# Mutating a minibinder against the Paracoccus C-lysozyme inhibitor

The target, a C-lysozyme inhibitor from Paracoccus: MNTRFCALIALVLSLPATSFAQSEKTEPSLADLTEDKKMQAAFDDMAGEVELPDWVKSKAVTSPGQRVSFDGKEYLAMTGCEQHQCGAHKIAVLYDEQSGTMYGLLTAGDEESGSETLTWLNIGGGPESIDGKTLLFAAVTGSIENHPEDFQYAQ

The starting 63-residue binder: MRYTADNVPEELFERHPGLRALVEDLKKLGLRLLVRDPDSGEELLFVIPNKETGKEPKIEYYR

Predicted complex (target, then binder):
Amino acid sequence: MNTRFCALIALVLSLPATSFAQSEKTEPSLADLTEDKKMQAAFDDMAGEVELPDWVKSKAVTSPGQRVSFDGKEYLAMTGCEQHQCGAHKIAVLYDEQSGTMYGLLTAGDEESGSETLTWLNIGGGPESIDGKTLLFAAVTGSIENHPEDFQYAQ
Amino acid sequence: MRYTADNVPEELFERHPGLRALVEDLKKLGLRLLVRDPDSGEELLFVIPNKETGKEPKIEYYR
């Protein structure tokens, strides 16, 4: 049994380490409703037969989504508002990308009656919904953007 | 029972840490948050009354 090991000279081309500033992909946003068919399906399931304002799908001012979690699940919190009325006309969603589940909160002022309406979508009002409703309300108030670490629960 | 931002029970914050963060941020913004206690059989509601009229928002649920 004669085993000769030939030394293989592996020529490793070591390139100089050049650090390229790569553009990091932006998190999904509600603007993606125009092209993302999974998000479209989740959004439509959330809304059901509710007549949402036209600005929600077509003219919302949006920002990149924020990752939040509770009960061992991660959600993408996404917000939008109506251009020129972002103080009063807002939407937030919590999107579970794995299950396709979406929960929503729409806030709207009614100039004719002078009242405001909070519309909760696909989320109940009972005690089990407290964390979901808290996150949705924190999204529409800007609290998640102000204190992102407080809404990103590690497993 | 209804809470203002200043009297939410610590037990509720311990069960719901996101609620603490939300309440503290709204206090910094000077917004009056009302939180209804589910012990009454009512929902936990987040209400910011209109600053000029004092009117509370209408709440709608769709499932």
């Amino acid at each position: 049994m004669n085993t000769r090991f030939c030394a293989l000279i592996a020529l490793v081309l070591s390139l100089p380490a050049t650090s390229f500033a790569q553009s990091e992909k932006t998190e999904p946003s509600l603007a993606d409703l125009t092209e993302d068919k999974k998000m479209q399906a989740a959004f439509d399931d959330m809304a059901g037969e509710v007549e949402l304002p036209d600005w929600v799908k077509s003219k919302a001012v949006t920002s990149p989504g924020q990752r939040v979690s509770f009960d061992g699940k991660e959600y993408l919190a996404m917000t939008g508002c109506e251009q020129h009325q972002c103080g009063a006309h807002k939407i937030a969603v919590l999107y579970d990308e794995q299950s396709g589940t979406m929960y929503g909160l729409l806030t709207a002022g009614d100039e004719e009656s002078g009242s405001e309406t909070l519309t909760w979508l696909n989320i109940g009002g009972g005690p089990e919904s407290i964390d979901g409703k808290t996150l949705l309300f924190a999204a529409v108030t800007g609290s998640i953007e102000n204190h992102p670490e407080d809404f990103q629960y590690a497993q | 029972m209804r809470y203002t931002a200043d009297n939410v029970p610590e037990e509720l914050f311990e069960r719901h840490p996101g609620l603490r963060a939300l309440v503290e941020d709204l206090k910094k913004l000077g917004l009056r948050l009302l939180v209804r206690d589910p012990d009454s059989g009512e929902e936990l509601l987040f209400v910011i009354p209109n600053k000029e009229t004092g009117k509370e928002p209408k709440i709608e649920y769709y499932r």

The site combines a target strand running from Gly114 to Leu121, a helical face that includes Ile130, Thr134 and Phe137, and a nearby patch around Phe151. The binder's fourth strand pairs with the target strand, while its second helix and third strand lie against the helical face.

All complexes here are modelled, so every binding outcome is a prediction and none is a measurement. Each mutant is compared with its parent, the best design up to that point.

## Mutant 1

Q: Binder Pro57, in a loop, rests on target Glu116 and Leu118. Binder Tyr61, in the fourth strand, lies against target Trp120 and Lys133 and hydrogen-bonds to the lysine. Suppose P57N+Y61P were introduced. What would happen to binding?

A: It would probably weaken greatly, and the model cannot place the mutant reliably. Proline lacks both the aromatic ring and the backbone NH of tyrosine, so it may disrupt the strand, but this pair does not separate the two mutations.

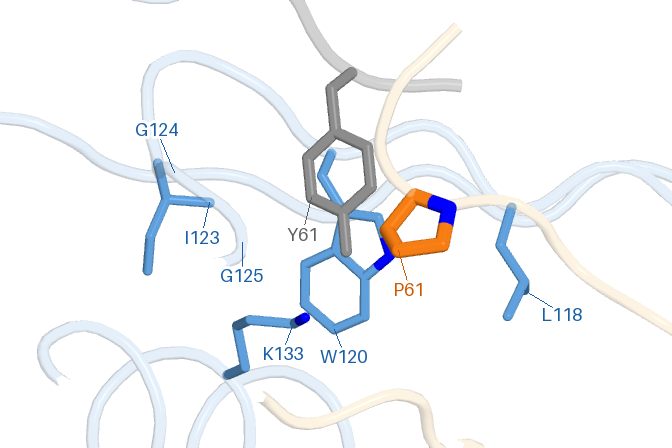
Y61P laid onto the parent's pose, with the old side chain gray, the new one orange, and target residues, including Trp120 and Lys133, blue. Each close-up shows one of several predicted models, with close polar atoms joined by dashes; the text follows the consensus of the predictions, so the two can differ.

## Mutant 2

Q: Binder Leu22, in the second helix, sits against target Thr134, Phe137 and Ala138. What's the likely effect of L22Y?

A: Likely a large loss in binding, with no dependable pose. The space seems fitted to leucine, and a rigid ring with a polar hydroxyl may be hard to accommodate.

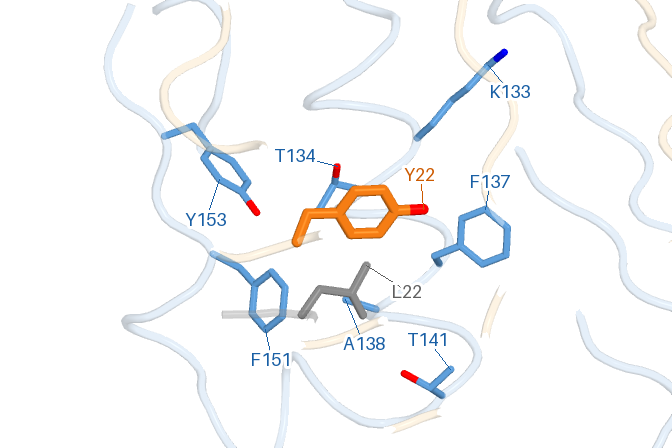
L22Y beside target Thr134, Phe137 and Ala138.

## Mutant 3

Q: Binder Pro17, at the start of the second helix, has no lasting target contact. Binder Lys58, in the fourth strand, touches target Thr117 and pairs its backbone with Glu116 and Leu118. Say what P17L+K58W does to the interaction.

A: It is predicted to loosen it severely, leaving the binder's position uncertain. Removing proline could unsettle the start of the helix, or tryptophan could crowd the paired strands. Either might be responsible.

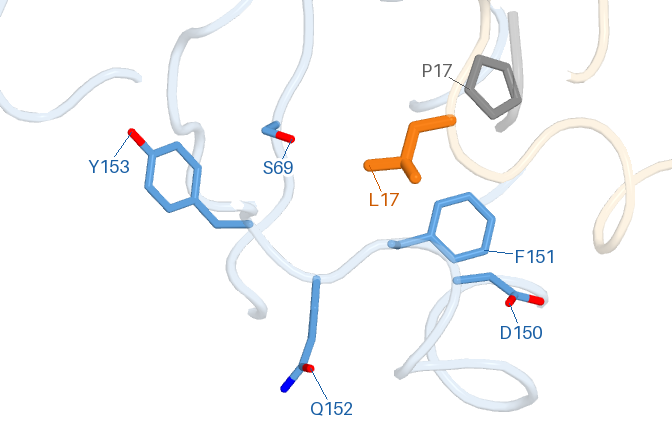
P17L near target Asp150, Phe151 and Tyr153.

## Mutant 4

Q: Binder Glu60, in the fourth strand, lies against target Thr117 and Thr119, hydrogen-bonds to Thr119, and pairs its backbone with Leu118 and Trp120. Can you tell whether E60L damages the interface?

A: Yes, binding likely suffers badly, and no reliable complex emerges. Leucine could in principle keep the backbone pairing, but its side chain cannot hydrogen-bond. The target's threonines appear to prefer a polar neighbour.

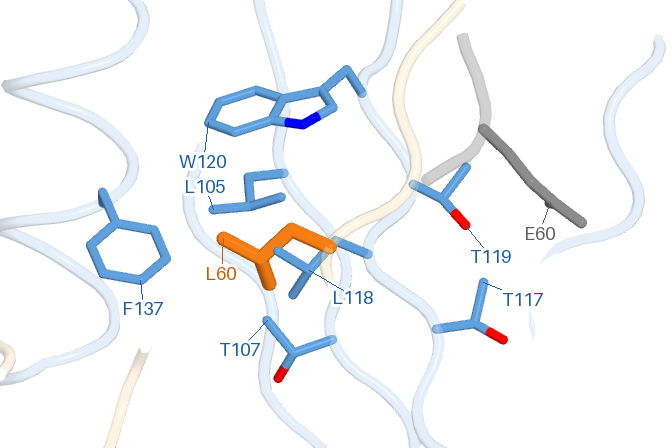
E60L laid onto the parent's pose, near target Thr117 and Thr119.

## Mutant 5

Q: Binder Asn50, in a loop, only grazes target Glu116. Suppose N50T were introduced. What would happen to binding?

A: It would probably weaken, and the pose becomes uncertain. So faint a contact hardly explains this. Asparagine often supports turns, and branched threonine may alter the loop's shape.

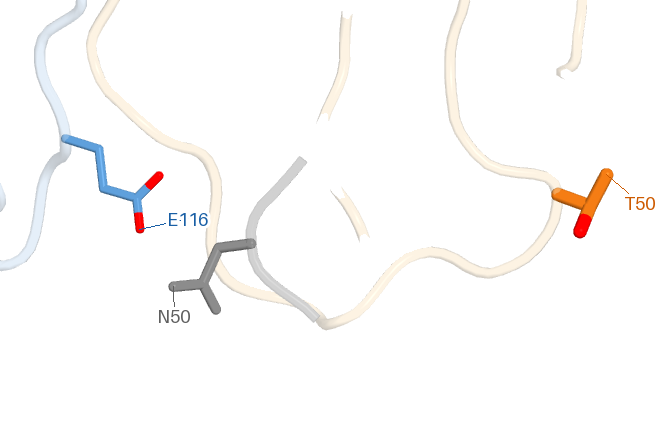
N50T laid onto the parent's pose, near target Glu116.

## Mutant 6

Q: Binder Tyr62, in the fourth strand, rests on target Val50, Thr119 and Leu121 and pairs its backbone with Trp120 and Asn122. What's the likely effect of Y62W?

A: Likely a loss in binding, without a trustworthy pose. Tryptophan is still aromatic, but its wider ring system may fit this end of the strand pair less well.

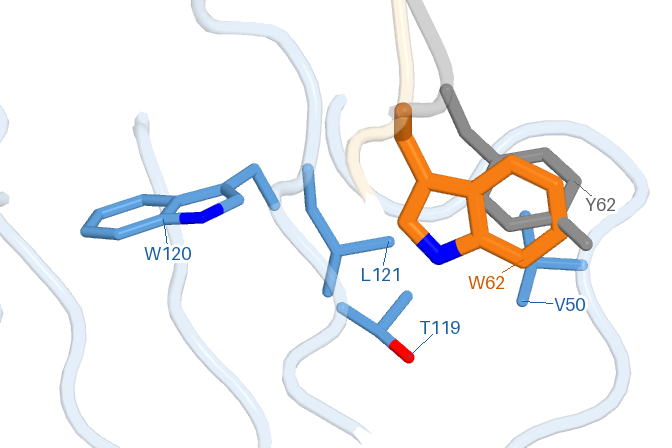
Y62W laid onto the parent's pose, beside target Val50, Thr119 and Leu121.

## Mutant 7

Q: Binder Gly18, in the second helix, just brushes target Thr134 and Phe151. Say what G18L does to the interaction.

A: It is predicted to tighten it. Leu18 reaches target Asp131, Leu135, Phe151 and Tyr153, although binder His16 stops packing against Asp131. Leucine probably fills a largely hydrophobic space that glycine leaves empty, and it also favors a helix more than glycine does. This mutant becomes the parent.

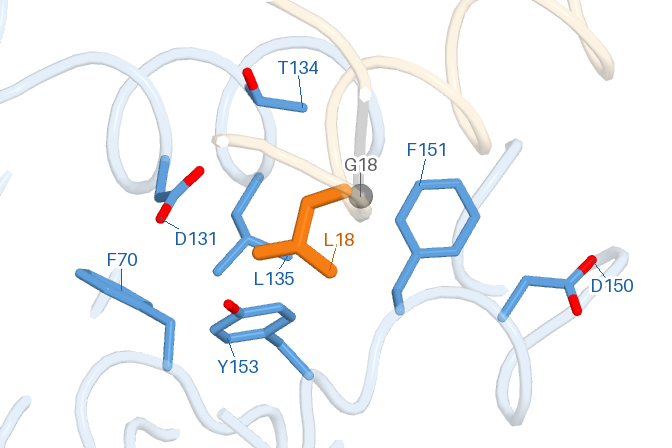
G18L among target Asp131, Leu135, Phe151 and Tyr153.

## Mutant 8

Q: Binder Leu12, in the first helix, lightly touches target Ile130, while binder Leu45, in the third strand, makes no consistent target contact. Does L12Q+L45F damage the interface?

A: Yes, binding likely suffers. Gln12 has no regular partner on the target, Phe45 only skims target Lys133, and binder Ile59 loses contact with target Leu118. These small changes explain little, and either mutation might act through the binder's own packing.

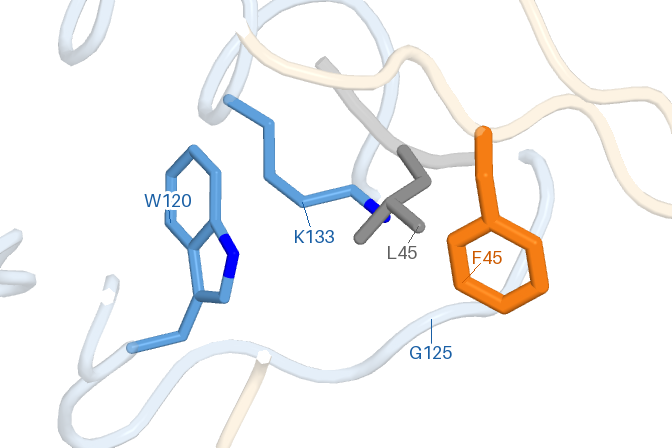
L45F near target Trp120 and Lys133.

## Mutant 9

Q: Binder Leu12 grazes target Ile130, and binder Tyr61 contacts target Trp120 and Lys133. Suppose L12R+Y61I were introduced. What would happen to binding?

A: It would probably weaken sharply, with no convincing placement. Isoleucine suits a strand, but like proline it lacks the ring and the hydroxyl of tyrosine. That hints at a role for the Tyr61 side chain, though the new charge at position 12 could also be responsible.

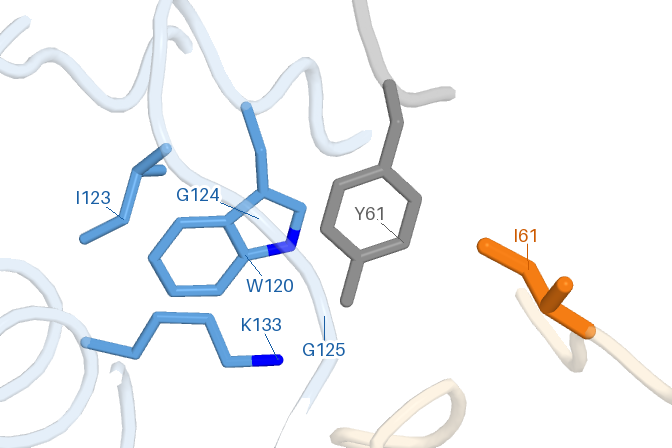
Y61I laid onto the parent's pose, beside target Trp120 and Lys133.

## Mutant 10

Q: Binder Pro38, in a loop, touches target Ile130. Binder Phe46, in the third strand, sits against target Lys133, Thr134 and Phe137. What's the likely effect of P38Q+F46W?

A: Likely a large loss in binding, and the complex cannot be modelled with confidence. Tryptophan may be too big for the space against the target helix, while glutamine may relax a loop that proline stiffens. Their effects cannot be separated here.

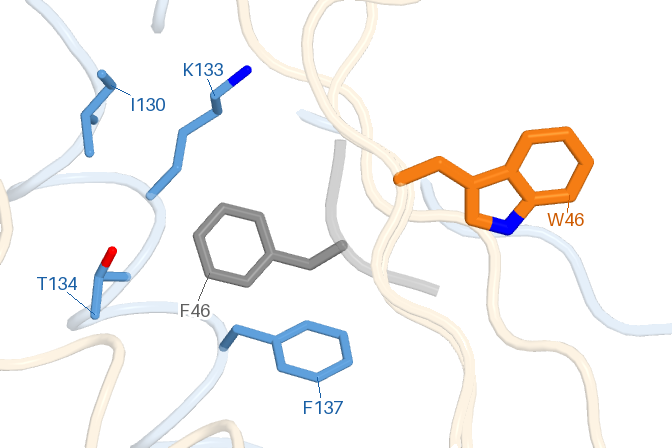
F46W laid onto the parent's pose, beside target Lys133, Thr134 and Phe137.

## Mutant 11

Q: Binder Leu22 still contacts target Thr134, Phe137 and Ala138. Say what L22M does to the interaction.

A: It is predicted to loosen it greatly, and no clear pose remains. Methionine is hydrophobic and close to leucine in size, but unbranched and more flexible. Together with the tyrosine result, this suggests that the spot selects for shape as well as hydrophobicity.

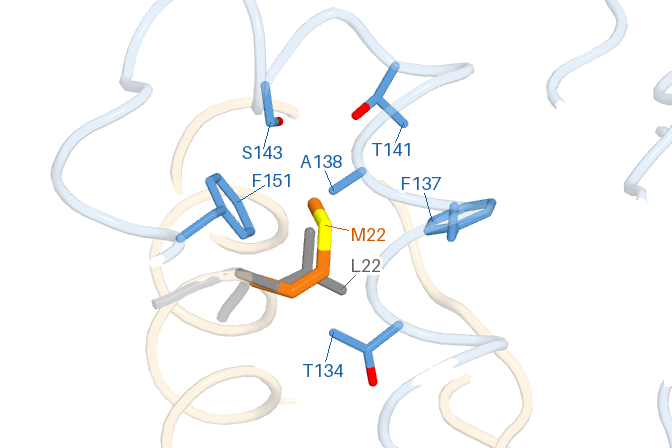
L22M beside target Thr134, Phe137 and Ala138.

## Mutant 12

Q: Binder Glu43, in a loop, has no persistent target contact in this parent. Would you be able to tell me whether E43F damages the interface?

A: Yes, binding likely suffers heavily, and the model settles on no reliable arrangement. The contacts do not explain why. Trading a soluble, charged group for a bulky hydrophobic ring may disturb the loop.

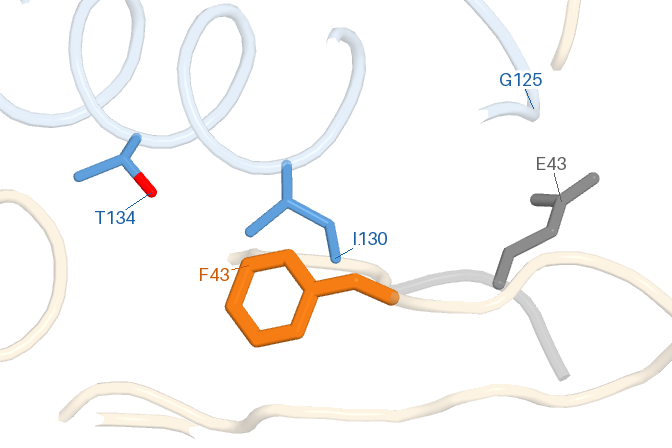
E43F near target Gly125, Ile130 and Thr134.

## Mutant 13

Q: Binder Leu18 contacts target Asp131, Leu135, Phe151 and Tyr153, and binder Phe46 contacts target Lys133, Thr134 and Phe137. Suppose L18E+F46Y were introduced. What would happen to binding?

A: It would probably weaken a great deal, with the pose left in doubt. Glutamate brings a negative charge into a mostly hydrophobic patch next to Asp131, and tyrosine adds a hydroxyl that may have no partner. Either or both could account for the result.

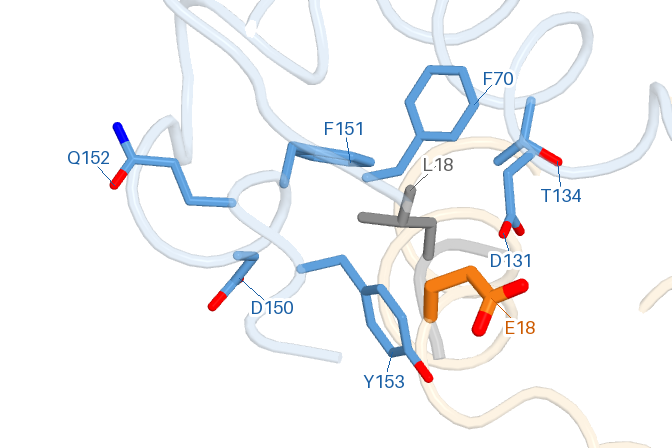
L18E laid onto the parent's pose, near target Asp131, Phe151 and Tyr153.

## Mutant 14

Q: Binder Leu22 lies against target Thr134, Phe137 and Ala138, while binder Leu44, in a loop, covers target Ile130. What's the likely effect of L22S+L44Q?

A: Likely a large loss in binding, with no credible pose. Both mutations put polar groups against hydrophobic target surface, and serine also leaves much of leucine's space empty. This agrees with the earlier changes at position 22, so it says little about Leu44 alone.

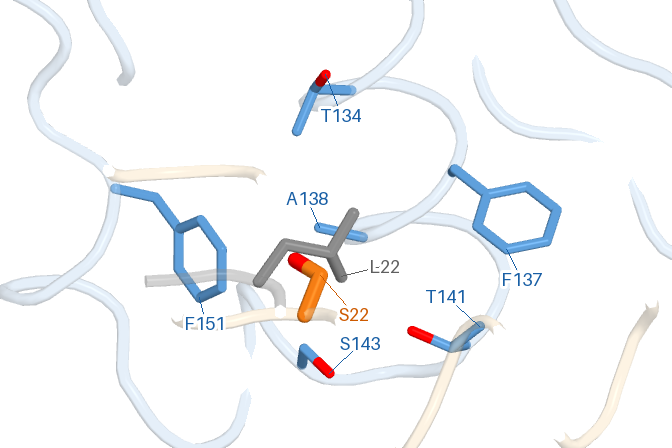
L22S beside target Thr134, Phe137 and Ala138.

## Mutant 15

Q: Binder Phe46 rests on target Lys133, Thr134 and Phe137, and in this parent binder Asn50 hydrogen-bonds to the backbone of target Gly114. Say what F46Q+N50S does to the interaction.

A: It is predicted to loosen it severely. The binder shifts, and neither new residue keeps a stable contact. Binder Leu18, Leu26 and Ile48 part from target Asp131, Thr141 and Phe137, respectively, while binder His16, Leu19 and Pro38 settle against target Asp131, Thr134 and Gly125. Losing the ring plausibly removes a hydrophobic anchor, but the lost Asn50 hydrogen bond may matter too.

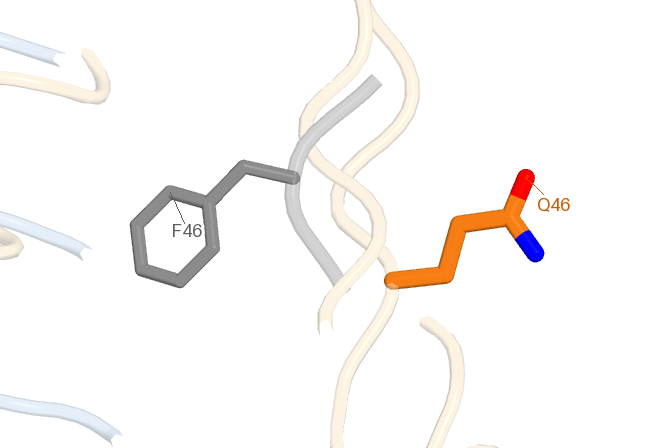
F46Q with the parent laid onto the mutant's pose, where no target residue is close enough to be drawn.

## Mutant 16

Q: Binder His16, in the loop before the second helix, touches target Ile130 and hydrogen-bonds to Asp131. Can you tell whether H16T damages the interface?

A: Yes, binding likely suffers greatly, and the binder has no well-defined position. Threonine can form hydrogen bonds, but it is probably too short to reach Asp131 while covering Ile130 as histidine does.

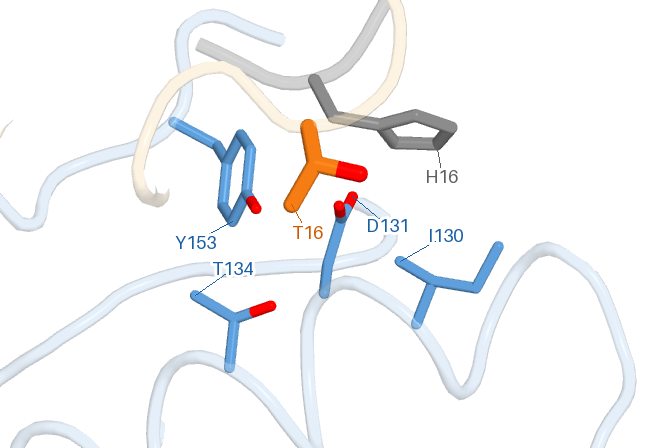
H16T near target Ile130 and Asp131.

## Mutant 17

Q: Binder Pro57, just before the fourth strand, rests on target Glu116 and Leu118. Suppose P57N were introduced by itself. What would happen to binding?

A: It would probably weaken sharply. Asn57 keeps Glu116 but not Leu118, and binder Lys58 loses its backbone bond to Leu118. Binder Phe46 also leaves target Lys133 and Thr134, although binder Leu19 now touches Thr134. Proline's rigid, nonpolar ring seems to position the start of the paired strand. Since P57N alone is so costly, mutant 1 cannot show what Y61P does.

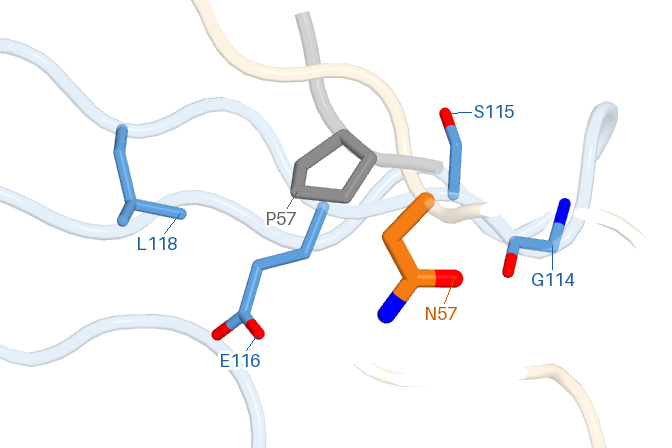
P57N beside target Glu116 and Leu118.

## Mutant 18

Q: Neither binder Leu29, in the loop after the second helix, nor binder Leu45, in the third strand, consistently touches the target. What's the likely effect of L29K+L45M?

A: Likely a gain in binding. The new side chains make no lasting target contacts either, but binder Leu31 now meets target Phe137, while binder Ile59 leaves target Leu118. The benefit appears indirect, perhaps from a more soluble surface or adjusted internal packing, and neither mutation can be credited alone. This mutant, which retains G18L, becomes the parent.

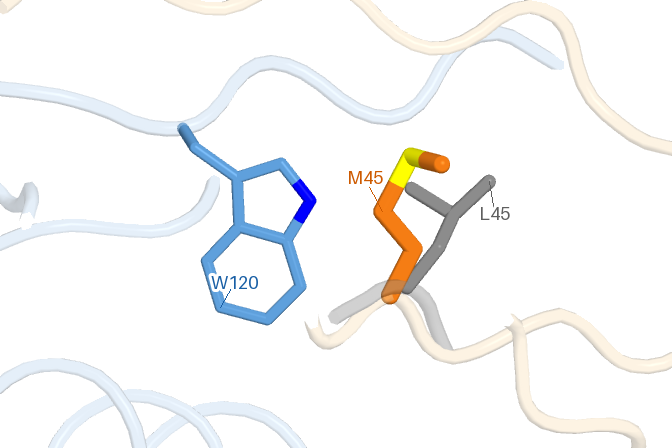
L45M near target Trp120.

## Mutant 19

Q: In the new parent, binder Glu60 lies against target Thr117 and Thr119, hydrogen-bonds to Thr119, and pairs its backbone with Leu118 and Trp120. Say what E60L does to the interaction in this setting.

A: It is predicted to loosen it greatly, as in mutant 4. The binder shifts, and Leu60 merely grazes target Glu116, without the former backbone pairing. Binder Pro57 leaves target Glu116 and Leu118, and binder Leu44 loses its backbone bond to target Lys133. Binder Lys29 gains a hydrogen bond to the backbone of target Thr141, which does not compensate. Glutamate's bond to Thr119 may help keep the strands aligned.

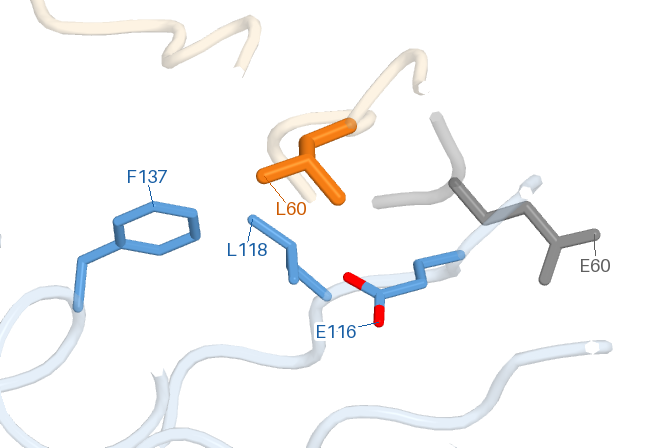
E60L with the parent laid onto the mutant's pose, near target Glu116, Leu118 and Phe137.

## What this target wants from a binder

The best design is mutant 18, carrying G18L+L29K+L45M. It is predicted to bind far better than the starting design, and its interface is modelled with confidence.

Its sequence: MRYTADNVPEELFERHPLLRALVEDLKKKGLRLLVRDPDSGEELMFVIPNKETGKEPKIEYYR

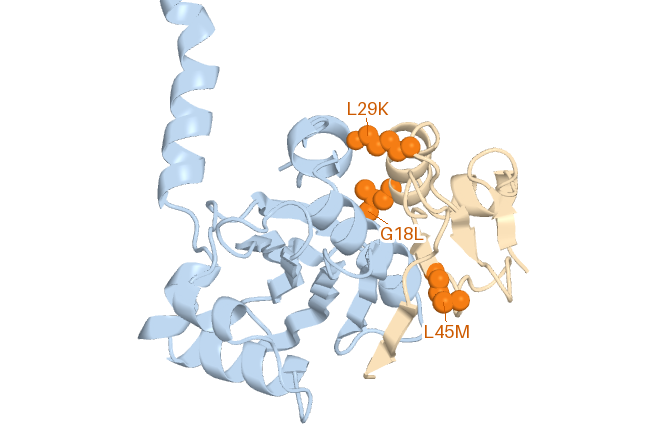
The final complex, with the target pale blue, the binder pale orange, and the side chains that differ from the start as orange spheres.

Along the target strand, the predictions favor backbone pairing through binder Lys58, Glu60 and Tyr62. They favor rigid Pro57 against target Leu118, polar Glu60 facing target Thr119, and tyrosine over tryptophan at binder position 62. Binder Tyr61 lies against target Trp120 and hydrogen-bonds to Lys133, though it is never mutated alone.

On the helical face, they favor closely fitted hydrophobic side chains: binder Leu18 against target Leu135 and Phe151, and binder Leu22 against target Thr134, Phe137 and Ala138. Binder Phe46 also looks worth keeping, although every replacement comes with a second mutation. Binder Leu26, Leu31 and Ile48 surround target Phe137, and binder Leu44 covers target Ile130. At the edges, binder His16 hydrogen-bonds to target Asp131, and binder Asp25, which is untested, bonds to target Ser143 and His147.

The predictions argue against reshaping Leu22, shortening His16, replacing Pro57 with asparagine, or making position 60 hydrophobic, and less directly against polar groups in the hydrophobic patch. Binder positions with little target contact also need care: E43F and N50T each lower predicted binding, whereas L29K+L45M raises it.